The target was a toxin from Alteromonadales, possibly one domain of it: MSEYTLSNRAVDDLTRIYQYTVADFGIEQADAYLNGMQECFNLLASKPKIANNVTDIRAGYLRYLYRKHSIFFKVRTKDIFIVRVLHQQMKYELHLTS

The starting binder was an antibody Fv: VH: QVQLVQSGAEVKKPGSSVKVSCKASGYTIFTNQMHWVRQAPGQGLEWIGYILLIFEEKEYNQKFKDKATITADESTNTAYMELSSLRSEDTAVYYCARFRRGALYWGQGTLVTVSS VL: DIQMTQSPSTLSASVGDRVTITCSASSSVSSVHWYQQKPGKAPKLLIYTTSNLESGVPARFSGSGSGTEFTLTISSLQPDDFATYYCHQNNNDYSTFGQGTKVEVK

The two are predicted to dock like this:
Amino acid sequence: MSEYTLSNRAVDDLTRIYQYTVADFGIEQADAYLNGMQECFNLLASKPKIANNVTDIRAGYLRYLYRKHSIFFKVRTKDIFIVRVLHQQMKYELHLTS
Amino acid sequence: QVQLVQSGAEVKKPGSSVKVSCKASGYTIFTNQMHWVRQAPGQGLEWIGYILLIFEEKEYNQKFKDKATITADESTNTAYMELSSLRSEDTAVYYCARFRRGALYWGQGTLVTVSS
Amino acid sequence: DIQMTQSPSTLSASVGDRVTITCSASSSVSSVHWYQQKPGKAPKLLIYTTSNLESGVPARFSGSGSGTEFTLTISSLQPDDFATYYCHQNNNDYSTFGQGTKVEVK
């Protein structure tokens, strides 16, 4: 069974996402969004190959888009380690280096 | 246009410290590794380390881990390297460099001279 | 650490010569990168990921190799090519450089 672990920063990221979603859309939508996110973490823990490598940022890290947010993680021996959950509009190297 | 501009040359006495800055423009340091490399007069290139803010990662060449401290400030898009307990053998040009596709794209360099 | 050893350390050549510089790694690396440096200047990227020519670099430069052995070739040396060349590897996000090869006028 594959498991996931959240970094301290990812916990903070999720907390801010929940707060914004409650403020803009209410508790029902915020709970649904975060429940779907957790299901996504479980999916990624079992099938990390569905995510994309982000070698332009750092080798060994993966990115998966869940709705409006990118999930950044790496695969460890016994789990996946979720390092950040950031809004999809964050600029990446590809758009800034050309 | 992508550009790395480093702080000016420094002349320091042994035992002091120096902090070199590297301001990036045209891209964000948040998602891009910033490396530091030194070159002593007439010598080759020595990798010092890097910082990557998005994942809160740093890595140092073991030789420099008690000598150099790499930091960065996302709000000013500026990386820093501090050298402590300076000795004459720390006299070198220090480069910051952007990492892309495994390779380095270099700033202009900062000469740090340590003399009595 | 993966040590990178360049050969030769110094190379005397004439304009028009074919120049080959080798870089040997102490253990297998995925790829190497090559830089040119002139006195008083920062290194300039020539070749990234073993064989890819950086934009604006003349086509007379090429790179090849795999495993532990890599080469930089200048097919026909030009006056602008007298400089020092470095190879670089960054496996496991830990970079090392070769000691350099100075290409000088014969």

The site comprised the target's helical Arg9, strand residues Tyr61, Phe72, Val83, Arg84 and Leu86, and loop residues Thr55 to Ala59, Met90 to Tyr92, Leu94 and Leu96. Antibody residues carry H: or L: for the heavy or light chain and are numbered sequentially along each; target residues have no prefix. All structures and outcomes here were predicted, not measured. Each mutant was made from, and compared with, the best design so far, called the baseline.

## Mutant 1

H:p.Glu57Arg with H:p.Phe99Met scored far below the baseline. In CDR-H2, H:Glu57 had packed against Arg58 and Tyr61, forming a salt bridge with the first and a hydrogen bond with the second; H:Phe99, in CDR-H3, had no stable contact. The mutant could not be placed confidently. Putting a positive charge beside Arg58 was the likelier cause, although neither edit was tested alone.

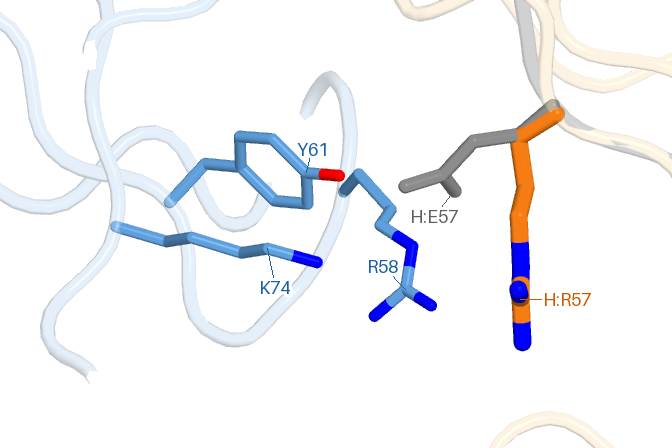
H:p.Glu57Arg, overlaid on the baseline pose, with the old side chain gray, the new one orange and target Arg58, Tyr61 and Lys74 blue. In every panel, a dashed line is a polar contact in that particular model; some don't hold up in repeat predictions, and the text doesn't count them.

## Mutant 2

Combining H:p.Asn32Arg and H:p.Arg100Met gave a predicted loss. H:Asn32 in CDR-H1 had only grazed Glu93, as H:Arg100 in CDR-H3 had Thr97. No reliable pose emerged, which such faint contacts did not explain.

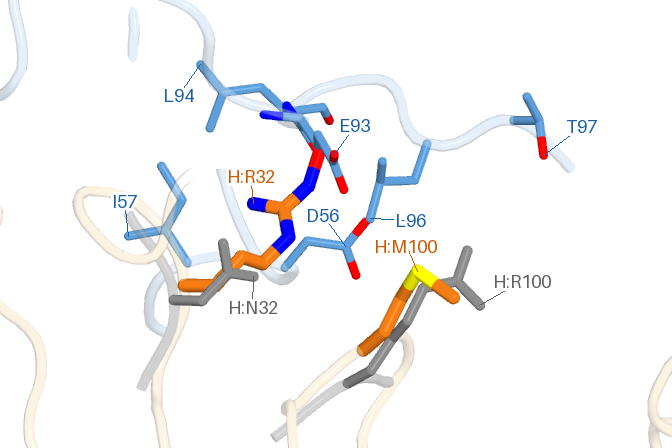
H:p.Asn32Arg and H:p.Arg100Met with target Asp56, Ile57, Glu93, Leu94, Leu96 and Thr97.

## Mutant 3

H:p.Gln33Asn caused a large predicted loss. This CDR-H1 glutamine had hydrogen-bonded to the backbone of Ile57, and the mutant's pose was uncertain. Asparagine offers the same amide on a chain one methylene shorter, so it probably could not reach.

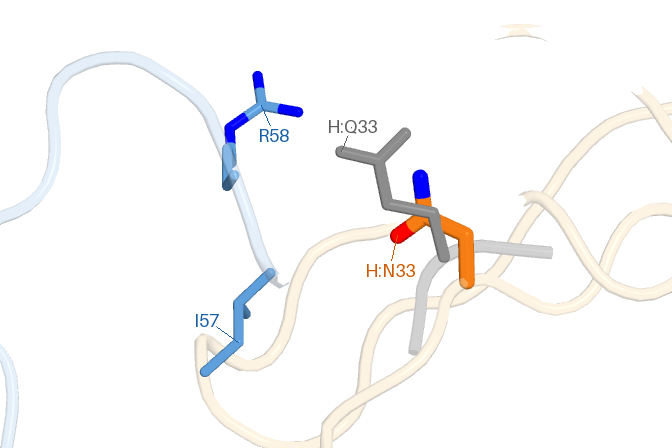
H:p.Gln33Asn with target Ile57 and Arg58.

## Mutant 4

H:p.Tyr50Trp scored above the baseline and was carried forward. Where the CDR-H2 tyrosine had merely brushed Arg58, tryptophan packed against it. The broader indole ring plausibly gave the arginine more surface to rest on.

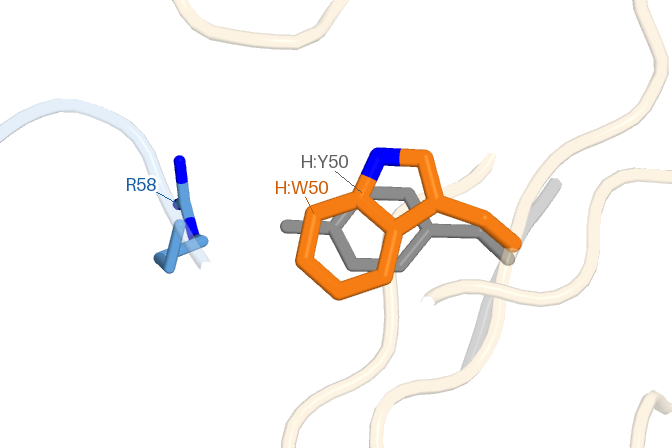
H:p.Tyr50Trp with target Arg58.

## Mutant 5

With H:p.Phe55Leu, the design fell far below the baseline. The CDR-H2 phenylalanine had nestled among Ile57, Arg58, Tyr61, Phe72, Val83 and Arg84. Leucine lost Ile57 and Val83, suggesting that it was too small for this pocket. New contacts elsewhere, including H:Thr31 against Lys91 and a salt bridge from H:Glu56 to Arg84, did not compensate.

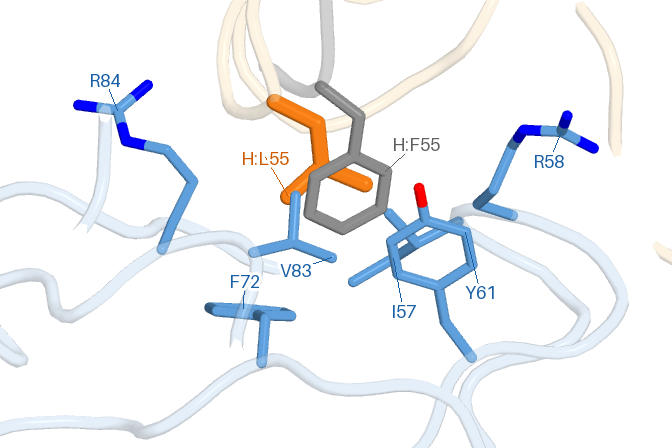
H:p.Phe55Leu with target Ile57, Arg58, Tyr61, Phe72, Val83 and Arg84.

## Mutant 6

H:p.Trp50Ala and H:p.Arg98Asn together scored below the baseline. Alanine gave up the tryptophan's packing on Arg58, while H:98 in CDR-H3 had no lasting contact in either form. The pose shifted, with H:Phe55 leaving Arg58 and L:Asp93 packing against it. Removal of the ring was a reasonable explanation, but the second edit may have contributed.

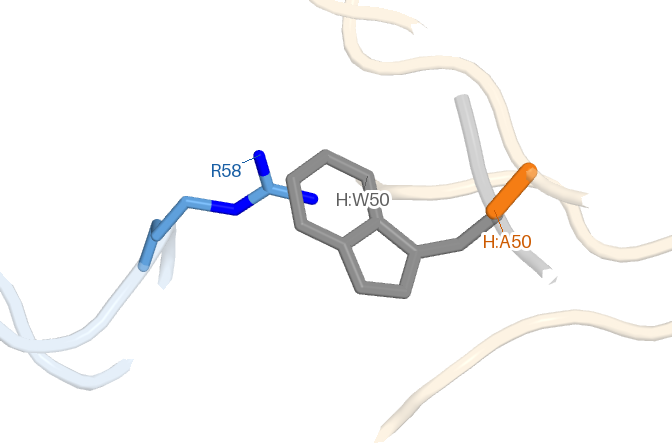
H:p.Trp50Ala with target Arg58.

## Mutant 7

A predicted loss followed L:p.Asp93Asn. The CDR-L3 aspartate had formed a salt bridge with Arg58, packed against Ala59 and hydrogen-bonded to its backbone. Asparagine only packed against Arg58. Because the two side chains are nearly the same shape, the missing charge was the probable cause.

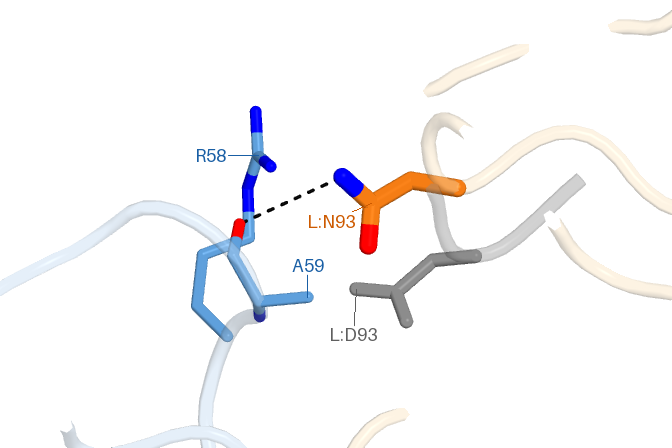
L:p.Asp93Asn with target Arg58 and Ala59.

## Mutant 8

H:p.Leu53Pro with H:p.Phe99Arg produced a predicted gain, and both edits entered the baseline. H:Phe99 had lightly touched Thr55 and Asp56, whereas arginine hydrogen-bonded to the backbone of both, a role suited to its long reach and multiple donors. H:53 in CDR-H2 made no stable contact before or after. Proline may have stiffened that loop, so the credit could not be divided.

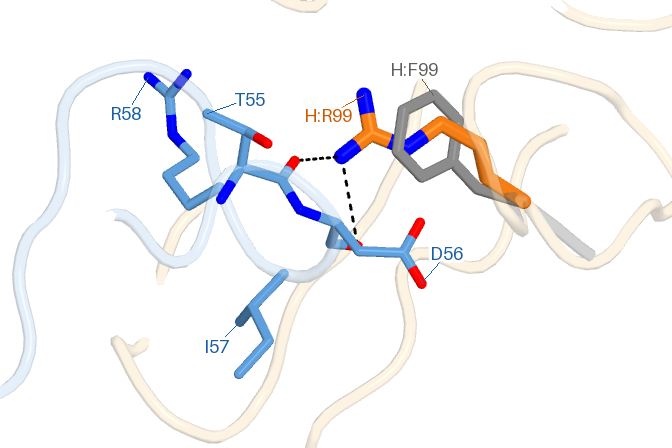
H:p.Phe99Arg with target Thr55, Asp56, Ile57 and Arg58.

## Mutant 9

L:p.Asp93Thr scored below the baseline. Threonine kept none of the aspartate's contacts with Arg58 and Ala59, and the hydrogen bonds from H:Gln33 and H:Arg99 to the target backbone also disappeared. New contacts from H:Thr31, H:Glu57 and L:Asn92 did not make up for them. Like asparagine, threonine is neutral, which again pointed to the value of the charge.

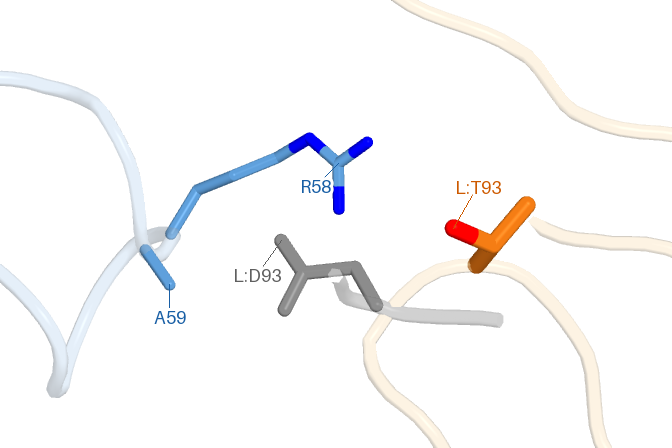
L:p.Asp93Thr with target Arg58 and Ala59.

## Mutant 10

H:p.Gly26Ser scored about level with the baseline and was not kept. The CDR-H1 glycine had no persistent contact, and serine just grazed Thr97, apparently too lightly to matter.

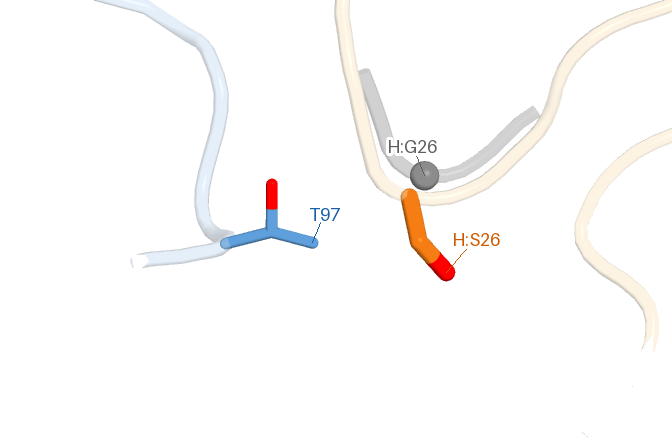
H:p.Gly26Ser with target Thr97.

## Mutant 11

The edit H:p.Phe30Pro brought a predicted loss. The CDR-H1 phenylalanine had packed against hydrophobic Leu86 and Met90. Proline held neither, and H:Ile54 also lost touch with Phe72. Its small ring probably left this patch uncovered, and it may have bent the loop as well.

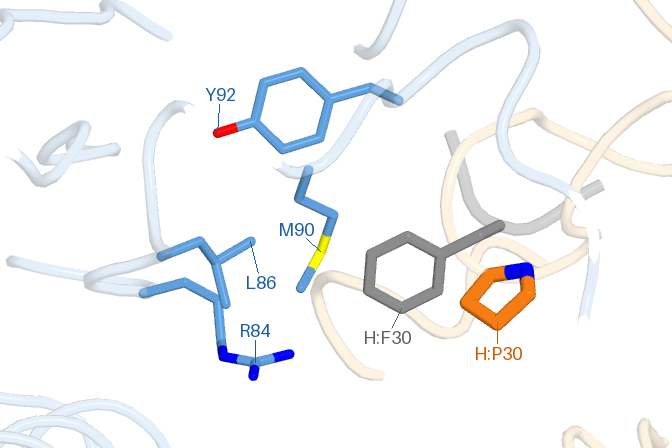
H:p.Phe30Pro with target Arg84, Leu86, Met90 and Tyr92.

## Mutant 12

H:p.Phe55Tyr plus H:p.Arg101Pro scored far below the baseline. H:Phe55 had occupied its pocket, and the backbone of H:Arg101 in CDR-H3 had hydrogen-bonded to Asp56; the mutant had no trustworthy pose. Tyrosine's hydroxyl may have crowded the pocket, while proline lacks a backbone NH and restricts loop shape. Either edit could have been responsible.

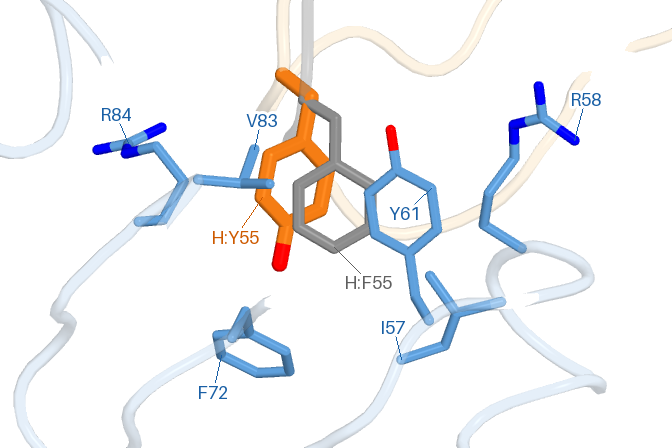
H:p.Phe55Tyr, overlaid on the baseline pose, with target Ile57, Arg58, Tyr61, Phe72, Val83 and Arg84.

## Mutant 13

H:p.Thr31Asn yielded a predicted gain and became the baseline. The CDR-H1 threonine had made only glancing contact with Ile57. Asparagine packed against Tyr92 and hydrogen-bonded to its backbone, so its longer, amide-tipped side chain seemed to secure another target loop.

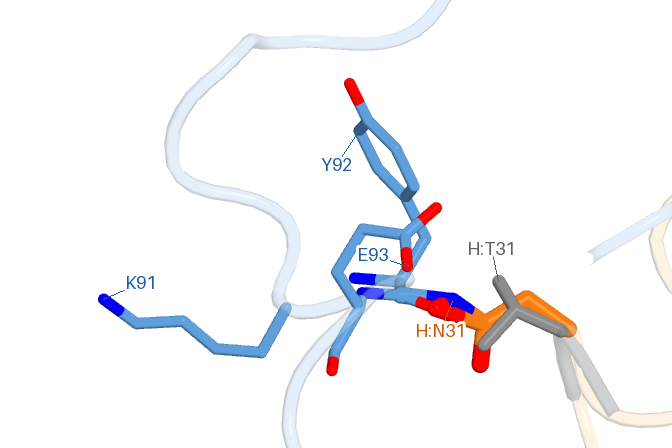
H:p.Thr31Asn with target Lys91, Tyr92 and Glu93.

## Mutant 14

The reversion H:p.Trp50Tyr incurred a large predicted loss. Packing against Arg58 dwindled to a light touch, mirroring mutant 4. This single edit supported the inference that the position needed the larger ring.

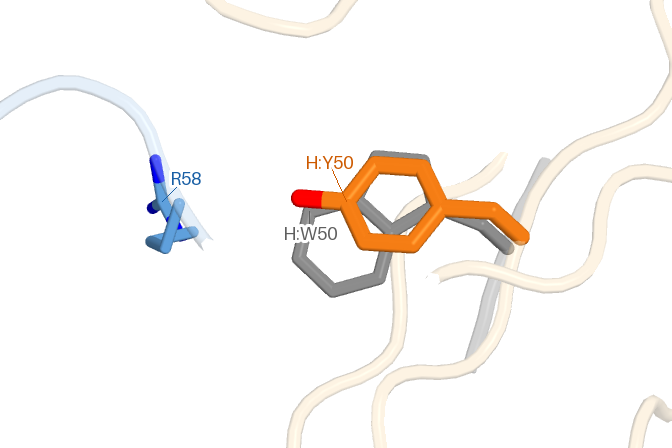
H:p.Trp50Tyr with target Arg58.

## Mutant 15

On the newer baseline, H:p.Gly26Ser again made no appreciable predicted difference and was set aside. Glycine had brushed Leu96, and serine made no stable contact, consistent with a position at the edge of the interface.

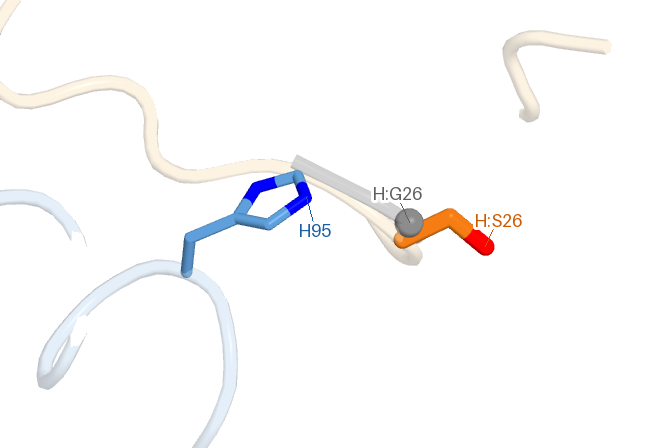
H:p.Gly26Ser with target His95.

## Mutant 16

H:p.Tyr27Phe roughly tied with the baseline, which was retained. Faint CDR-H1 contacts with Leu94 and Leu96 gave way to an equally faint one with Glu93. The tyrosine hydroxyl appeared to contribute little.

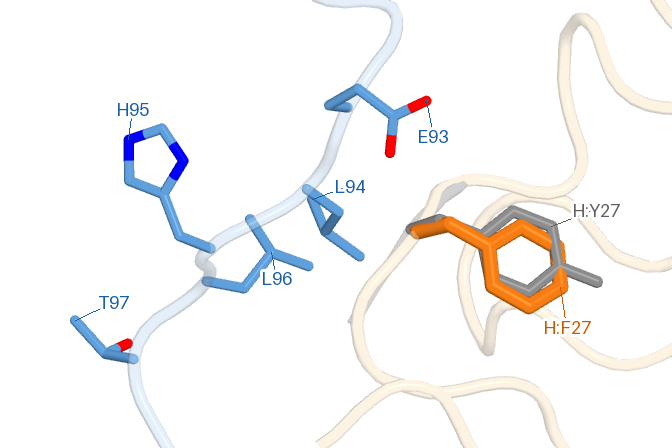
H:p.Tyr27Phe with target Glu93, Leu94, His95, Leu96 and Thr97.

## Mutant 17

Pairing H:p.Asn32Leu with H:p.Ile54Thr put the design far below the baseline. Neither residue at H:32 held a contact. At H:54 in CDR-H2, threonine preserved the backbone hydrogen bond to Arg84 but lost the packing against Leu86, and new packing of H:Glu56 on Arg9 did not offset this. The smaller, polar side chain probably suited Leu86 poorly, although an indirect effect of H:Leu32 remained possible.

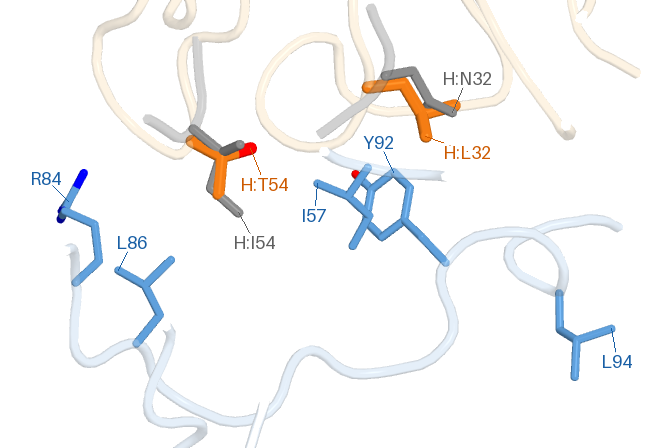
H:p.Ile54Thr and H:p.Asn32Leu with target Ile57, Arg84, Leu86, Tyr92 and Leu94.

## The resulting design

Mutant 13 was the best overall, carrying H:p.Thr31Asn, H:p.Tyr50Trp, H:p.Leu53Pro and H:p.Phe99Arg. It scored far above the starting design, and its interface was predicted with confidence.

Its sequence was: VH: QVQLVQSGAEVKKPGSSVKVSCKASGYTIFNNQMHWVRQAPGQGLEWIGWILPIFEEKEYNQKFKDKATITADESTNTAYMELSSLRSEDTAVYYCARRRRGALYWGQGTLVTVSS VL: DIQMTQSPSTLSASVGDRVTITCSASSSVSSVHWYQQKPGKAPKLLIYTTSNLESGVPARFSGSGSGTEFTLTISSLQPDDFATYYCHQNNNDYSTFGQGTKVEVK

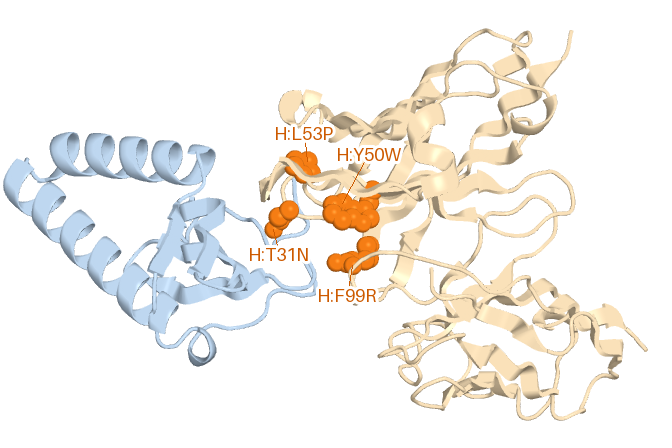
The final complex, with the target pale blue, the binder pale orange and side chains that differ from the start as orange spheres.

The predictions favored a binder that surrounded Arg58, with tryptophan at H:50 and leucine at H:52 packing against it, and acidic side chains at H:57 and L:93 pairing with its charge. They also favored phenylalanine at H:55 in the adjoining pocket, and hydrophobic cover for Leu86 and Met90 from H:Phe30 and probably H:Ile54.

Around this core, the preferred polar side chains were those able to reach the target's loop backbone: H:Gln33 to Ile57, H:Asn31 to Tyr92 and, with less certain credit, H:Arg99 to Thr55 and Asp56. The salt bridge from H:Glu56 to Arg9 was present but never tested by an edit.

The changes to avoid, on these predictions, were smaller side chains at H:33, H:50 and H:55, proline at H:30 and a neutral residue at L:93. Arginine at H:57, threonine at H:54, tyrosine at H:55 and proline at H:101 were suspect, though each was tried only alongside another edit. The conservative edits at H:26 and H:27 made little predicted difference.